Scientist: The target is a DUF3850 domain-containing protein from Gammaproteobacteria: MKKHHLKTDPQVFQQSLAGLKPFEIRLNDRDFAVGDILVLQETTTTGFRIQEGAPLEYTGSELVTEITSIVSGYGLSDGWVVMGVKPA

The starting minibinder is: MKVEEALKFVEEKRPEVAELLKGMSEKSLKKFAELMEEDEENYGEAMEKFADEFLIVNLMVILMDPNISEKDKEIAKKAVKILNKHFEDQ

The predicted pose of the binder on its target:
């Protein structure tokens, strides 16, 4: 079991916290596996604004989720996966 | 929702994907519309905010359904490929 820490935009984090985003679509550059933990870390602003020069700051809120499924192929580009997630 | 409503939703977000999906059989389009209706009922505005992701997931459900023709599965696969490319380019 591995833990993966993911910066998460505020609006995405709030939807995930409410149970309204039950999956993650990401480039699997970290060897995601079923049973691994995704720790979503809420930022104070979007990744877009951070990329544009806003400072990276975290609210301190985190959501711990578990990967329940990983699917590749079916039209996805090489390395991309759809992951089902549930609260841990 | 009706097939026409589901296709309009896709067209407003990704017109080229909507054009591809119009080529699917009525059976496949009804299944797609049912999945979209479930998403709207369960997720509301989140479905709209994360439309590309919900579309990919729903099309993958179609791709995994053994009762869907290979022709329609090829269309769904092309649609997933187009939708995924938006993530690659961002």
């Amino acid at each position: 079991m591995k833990k993966h820490h993911l910066k998460t935009d505020p609006q995405v984090f709030q939807q995930s916290l409410a149970g309204l985003k039950p999956f993650e679509i990401r480039l699997n550059d970290r060897d995601f596996a079923v049973g691994d933990i995704l720790v979503l870390q809420e930022t104070t602003t979007t990744g877009f604004r951070i990329q544009e020069g806003a400072p990276l700051e975290y609210t301190g809120s985190e959501l711990v989720t578990e990967i329940t499924s990983i699917v590749s192929g079916y039209g996805l580009s090489d390395g991309w996966v759809v992951m089902g997630v549930k609260p841990a | 929702m009706k097939v026409e409503e589901a296709l309009k939703f896709v067209e407003e977000k990704r017109p080229e994907v909507a054009e591809l999906l119009k080529g699917m059989s009525e059976k496949s389009l009804k299944k797609f519309a049912e999945l979209m209706e479930e998403d709207e009922e369960n997720y509301g505005e989140a479905m709209e905010k994360f439309a590309d992701e919900f579309l990919i997931v729903n099309l993958m459900v179609i791709l995994m359904d053994p009762n869907i023709s290979e022709k329609d599965k090829e269309i769904a696969k092309k649609a997933v490929k187009i939708l995924n490319k938006h993530f690659e380019d961002q």

Colleague: All the structures and binding effects we discuss are computed predictions, not laboratory measurements.

Scientist: Is the binder's K77Y variant predicted to bind the target more strongly?

Colleague: No, it appears comparable to the start. The lysine in helix 6 only grazes target Y74 and G75. Tyrosine rests against both, but with no predicted benefit, so the starting design remains the current lead.

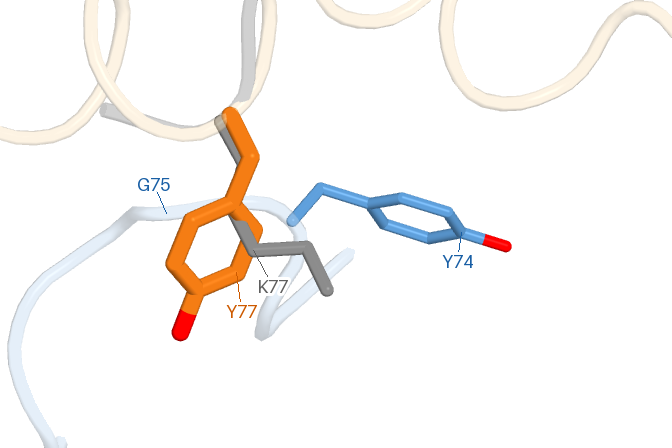
K77Y beside target Y74 and G75, with the old side chain gray, the new one orange and target residues blue. In every panel, a dashed line is a polar contact in that particular model; the text counts only contacts that most of the models share.

Scientist: Would E53R with E88M help or hurt the interaction?

Colleague: Hurt, the prediction says. Binder E53 forms a salt bridge with target K21, and binder E88 hydrogen-bonds to target S77. This candidate has no reliably modelled placement. Losing those polar partnerships could explain the result, but neither mutation is isolated here.

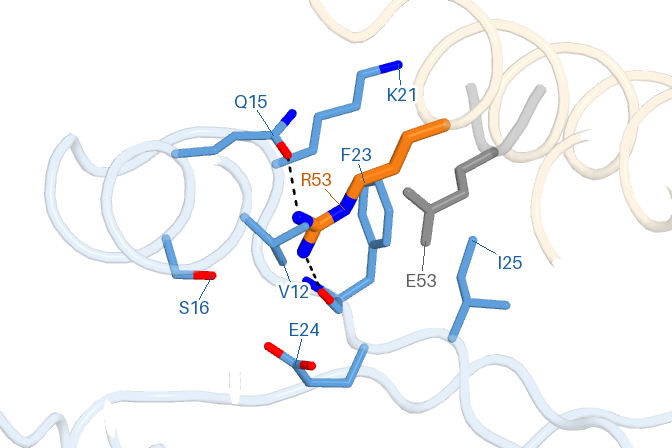
E53R near target K21, F23 and I25.

Scientist: Is the interaction likely to be reinforced by Y43F with N84K?

Colleague: No, likely undermined. Binder Y43 lies against target L20 and P22, while binder N84 touches target L76 and hydrogen-bonds to the S77 backbone. Lysine may be a poor substitute for that short amide, but the new arrangement is uncertain, and removing the tyrosine hydroxyl could also matter.

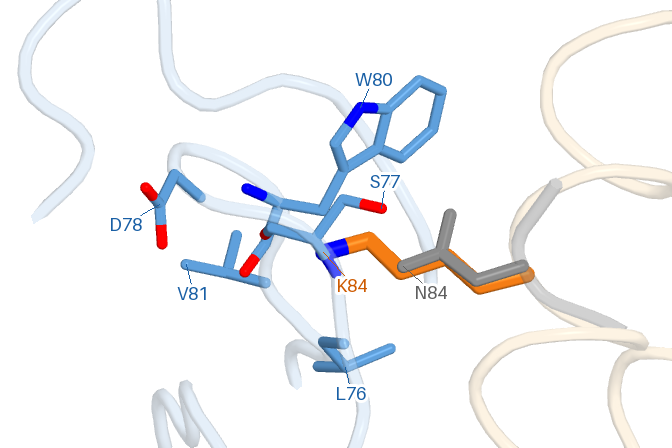
N84K overlaid on the earlier design's pose, near target L76, S77 and W80.

Scientist: Is F54Y predicted to strengthen binding?

Colleague: No, it appears about the same. The ring in helix 5 stays against target F23, and the tyrosine adds a hydrogen bond to the target's L20 backbone. Binder F50 also trades target K21 for Q11. The new bond may only repay the cost of taking the hydroxyl out of water.

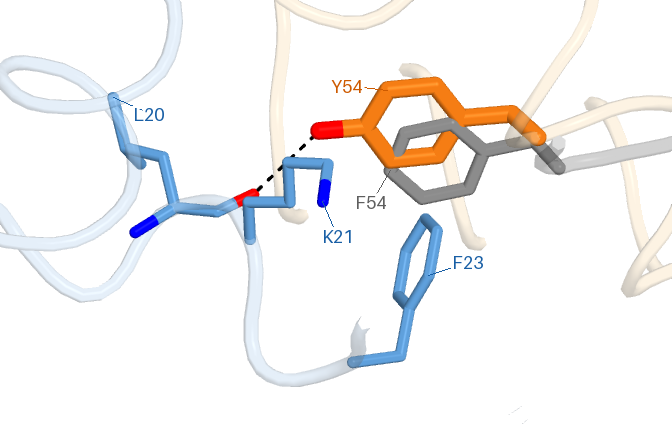
F54Y with target L20, K21 and F23.

Scientist: Would V57Q help or hurt?

Colleague: It is expected to hurt. The valine in helix 5 meets the ring of target F23. The candidate cannot be placed with confidence, but a polar amide plausibly suits that hydrophobic surface poorly.

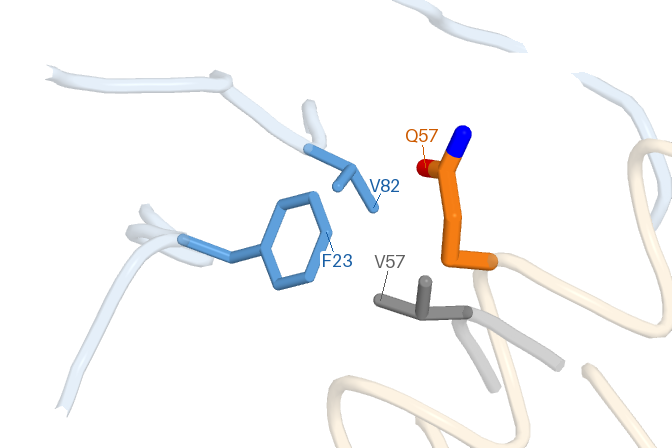
V57Q near target F23 and V82.

Scientist: Is V57I likely to reinforce the interaction?

Colleague: No, it likely leaves it as is. Isoleucine keeps target F23 and reaches V82. Elsewhere, binder K49 settles against target Q11 and Q15, while binder E53 loses its salt bridge. Taken with glutamine, this suggests the position needs hydrophobic character more than extra size. The start is still the current lead.

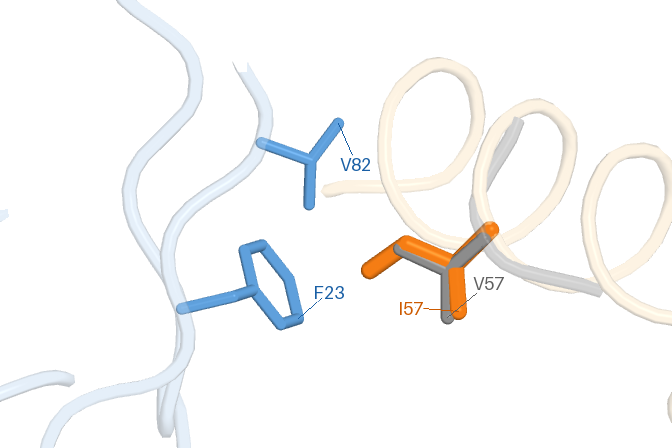
V57I with target F23 and V82.

Scientist: Is the M60K candidate predicted to bind more strongly?

Colleague: No, it appears to bind far more weakly. The methionine in helix 5 nestles among target V71, Y74, L76 and V82. No dependable pose emerges with lysine, probably because burying a charge among those side chains is costly.

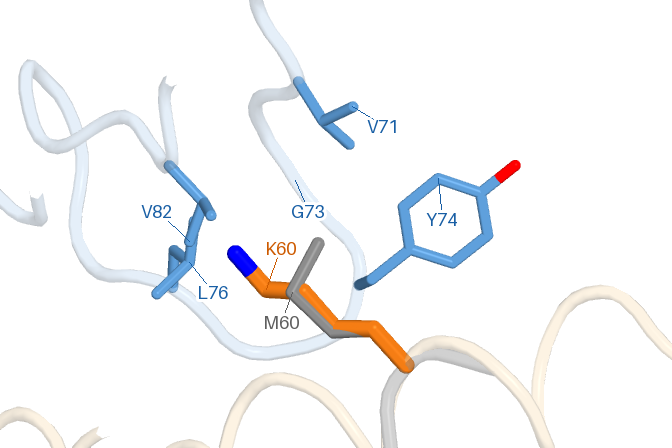
M60K overlaid on the earlier design's pose, among target V71, Y74, L76 and V82.

Scientist: Would L63A help or hurt?

Colleague: Help, according to the prediction. Like leucine, alanine touches target Y74 from helix 5, and binder K77 now leans on that ring too. The smaller side chain may let the tyrosine sit more comfortably against the binder. This candidate becomes the current lead.

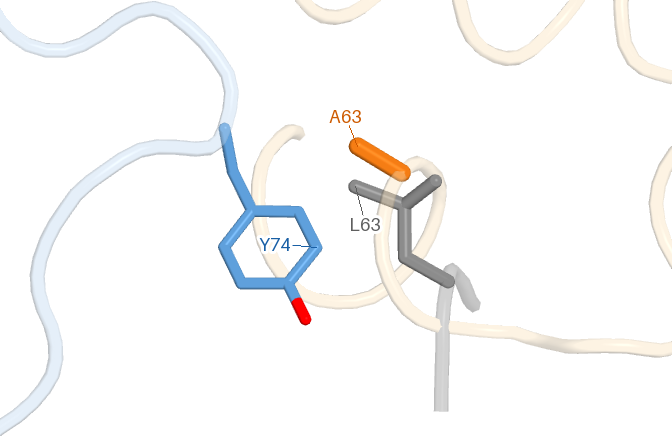
L63A beside target Y74.

Scientist: Is the interaction likely to be reinforced by V80F?

Colleague: No, likely badly undermined. The valine in helix 6 fits against G75 and L76 in a target loop. Glycine allows a close approach, so there may be no room for a phenyl ring, though the candidate's placement is too uncertain to confirm that.

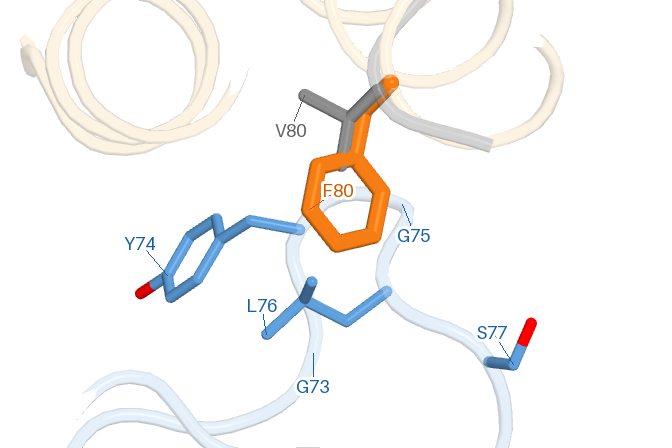
V80F overlaid on the earlier design's pose, near target G75 and L76.

Scientist: Is M60Y predicted to give stronger binding?

Colleague: No, binding appears much weaker, and the new contacts are unresolved. Flexible methionine can adapt to target V71, Y74, L76 and V82, whereas a rigid ring with a polar tip presumably cannot.

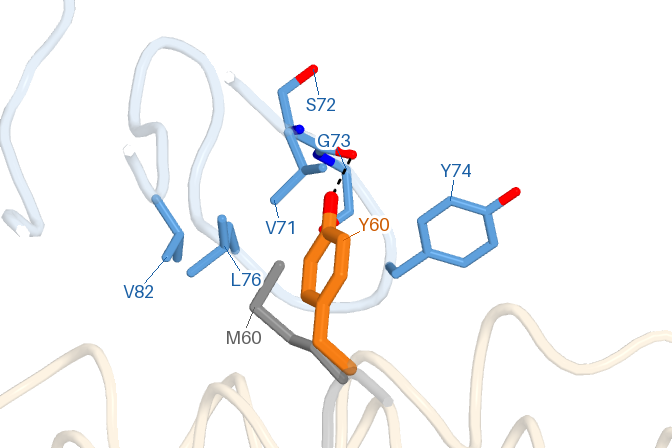
M60Y among target V71, Y74, L76 and V82.

Scientist: Would A63V help or hurt?

Colleague: It is predicted to hurt. Valine still touches target Y74, but binder F87 loses the contact it has with target I25 in the current lead. Alanine outranks both leucine and valine, which suggests that space here is tight, and it stays.

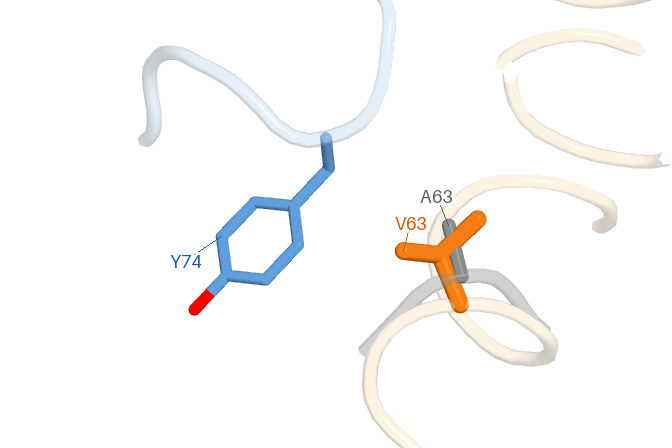
A63V beside target Y74.

Scientist: Is E53S likely to reinforce the interaction?

Colleague: No, it is likely unchanged. Serine in helix 5 keeps target F23 but gives up I25 and the salt bridge to K21, while binder N84 gains contact with target W80. The salt bridge therefore seems dispensable, although the current lead keeps its glutamate.

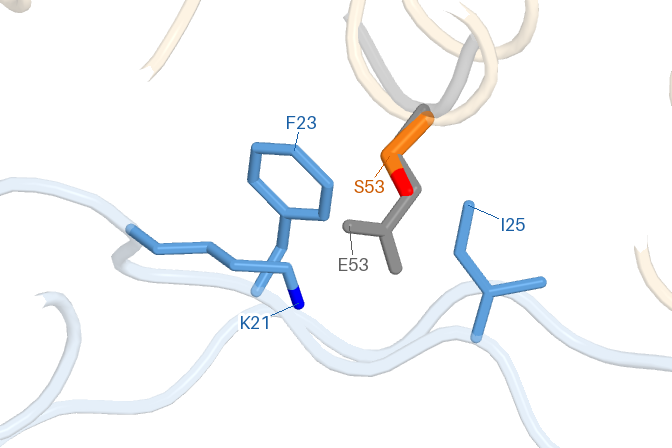
E53S with target K21, F23 and I25.

Scientist: Is the K49Y candidate predicted to bind more strongly?

Colleague: Yes, it appears to bind far more strongly. The lysine in helix 4 merely brushes target Q11 and Q15. Tyrosine lies against Q11 and hydrogen-bonds to it, so offering both a flat surface and a polar group probably suits this glutamine. K49Y joins L63A in the current lead.

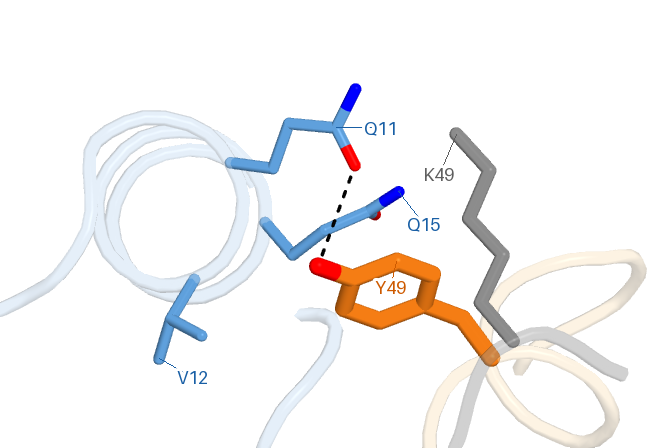
K49Y near target Q11, V12 and Q15.

Scientist: Would M64W help or hurt?

Colleague: It is expected to hurt a great deal. Either side chain meets target Y74 from helix 5, but other contacts shift. Binder Y43 loses target L20, and binder E53 moves its packing from target F23 to K21. Binder Y49 and F54 pick up target Q15 and P22, respectively. The bulky indole may nudge the whole binder into a poorer fit.

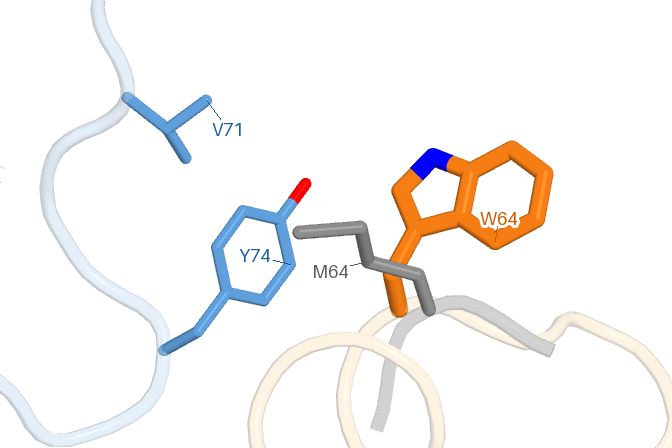
M64W beside target V71 and Y74.

Scientist: Is the interaction likely to be reinforced by E53W with N84S?

Colleague: No, likely severely undermined, with no trustworthy pose. Tryptophan may crowd target K21, F23 and I25, where the glutamate sits. Serine may be too short to match asparagine's contacts with target L76, W80 and the S77 backbone. The two effects cannot be separated.

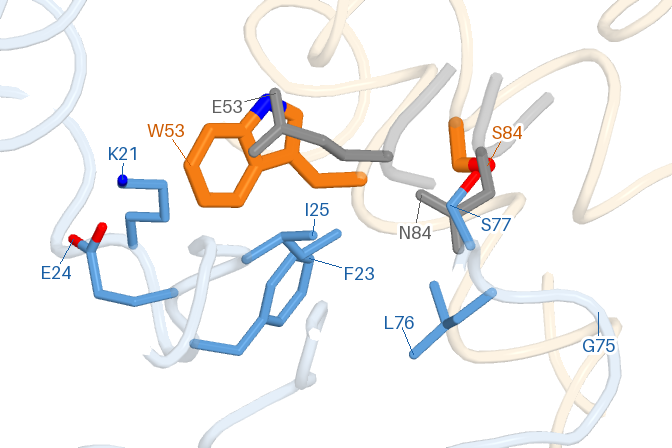
E53W and N84S with target K21, F23, I25, L76 and S77.

Scientist: Is N42M with A46H predicted to strengthen binding?

Colleague: No, it appears to weaken it greatly. Binder N42 skims target L20, and methionine finds no lasting contact. In helix 4, histidine swaps alanine's contact with target L20 for a hydrogen bond to Q15. Binder Y49 also reaches Q15, but binder Y43 loses L20. Uncovering that leucine may outweigh the gains, though neither mutation can be blamed alone.

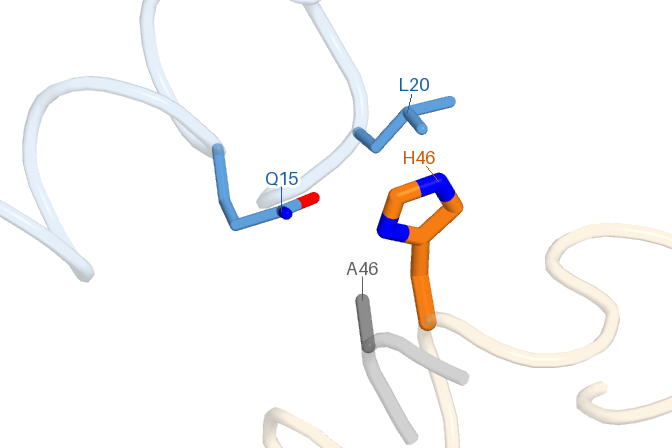
A46H near target Q15 and L20.

Scientist: Would E53R alone help or hurt?

Colleague: The prediction is that it hurts considerably. Arginine touches target K21 and I25, putting a positive charge beside the lysine that glutamate pairs with. Binder Y49 also loses its hydrogen bond to target Q11. Since serine is tolerated, repulsion or bulk is a likelier cause than the missing salt bridge.

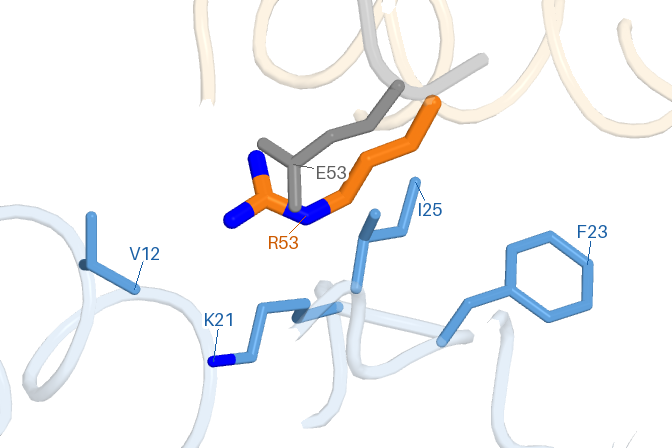
E53R with target V12, K21, F23 and I25.

Scientist: Is the interaction likely to be reinforced by M60I with F87I?

Colleague: Yes, likely greatly reinforced, and this becomes the current lead. Binder I60 keeps target Y74 and L76 but no longer reaches V71 or V82. In helix 6, binder I87 keeps target W80 and lets go of I25. Those contacts don't explain the gain. Compact hydrophobic side chains may let the helices seat better, but the credit belongs to the pair.

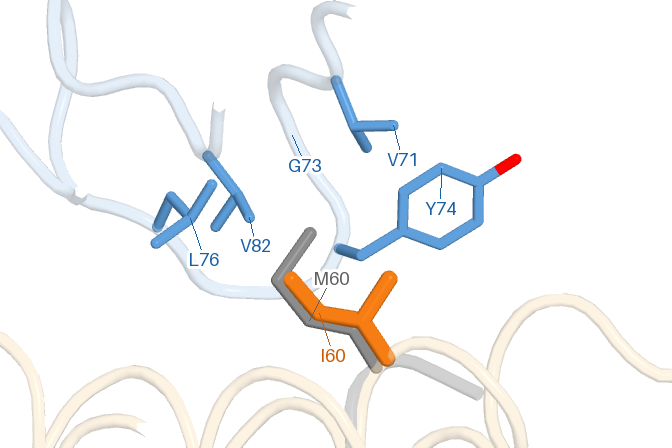
M60I among target V71, Y74, L76 and V82.

Scientist: Which candidate is best overall?

Colleague: The one carrying K49Y, M60I, L63A and F87I. It is predicted to bind far better than the start, with a confidently modelled interface: MKVEEALKFVEEKRPEVAELLKGMSEKSLKKFAELMEEDEENYGEAMEYFADEFLIVNLIVIAMDPNISEKDKEIAKKAVKILNKHIEDQ

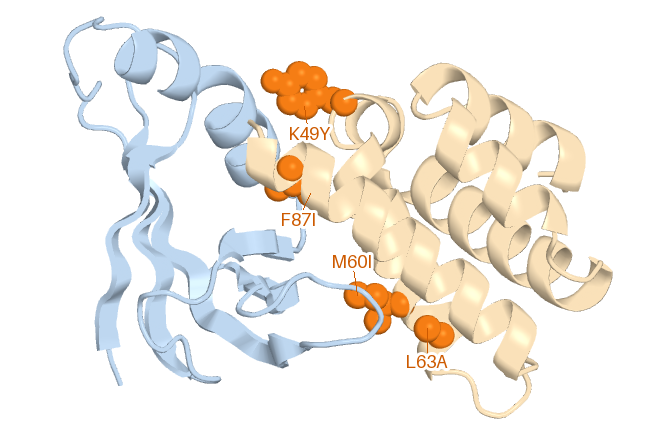
The final complex, with the target pale blue, the binder pale orange and the side chains that differ from the start as orange spheres.

Scientist: So what does this target want from a binder?

Colleague: The predictions favor a hydrophobic center built from modestly sized side chains. Binder I56 and V57, alongside the ring of F54, cover the target strand bearing F23 and I25. Binder I60, A63, M64 and V80 meet the target loop from Y74 to L76. Alanine is preferred at binder position 63, and valine or isoleucine serves at 57. Isoleucines at 60 and 87 are favored together, the latter against target W80.

Around that center, the predictions favor binder Y49 hydrogen-bonding to target Q11, with binder Y43 and A46 covering target L20. The best candidate also keeps hydrogen bonds from binder N84 and E88 to target S77, though their individual worth is unknown. Binder position 53 accepts glutamate or serine beside target K21.

On the binder, the predictions argue against arginine at 53, glutamine at 57, lysine at 60, and large aromatic rings at 60, 64 or 80. Added contacts alone do not reliably improve predicted binding, and fit appears to matter more.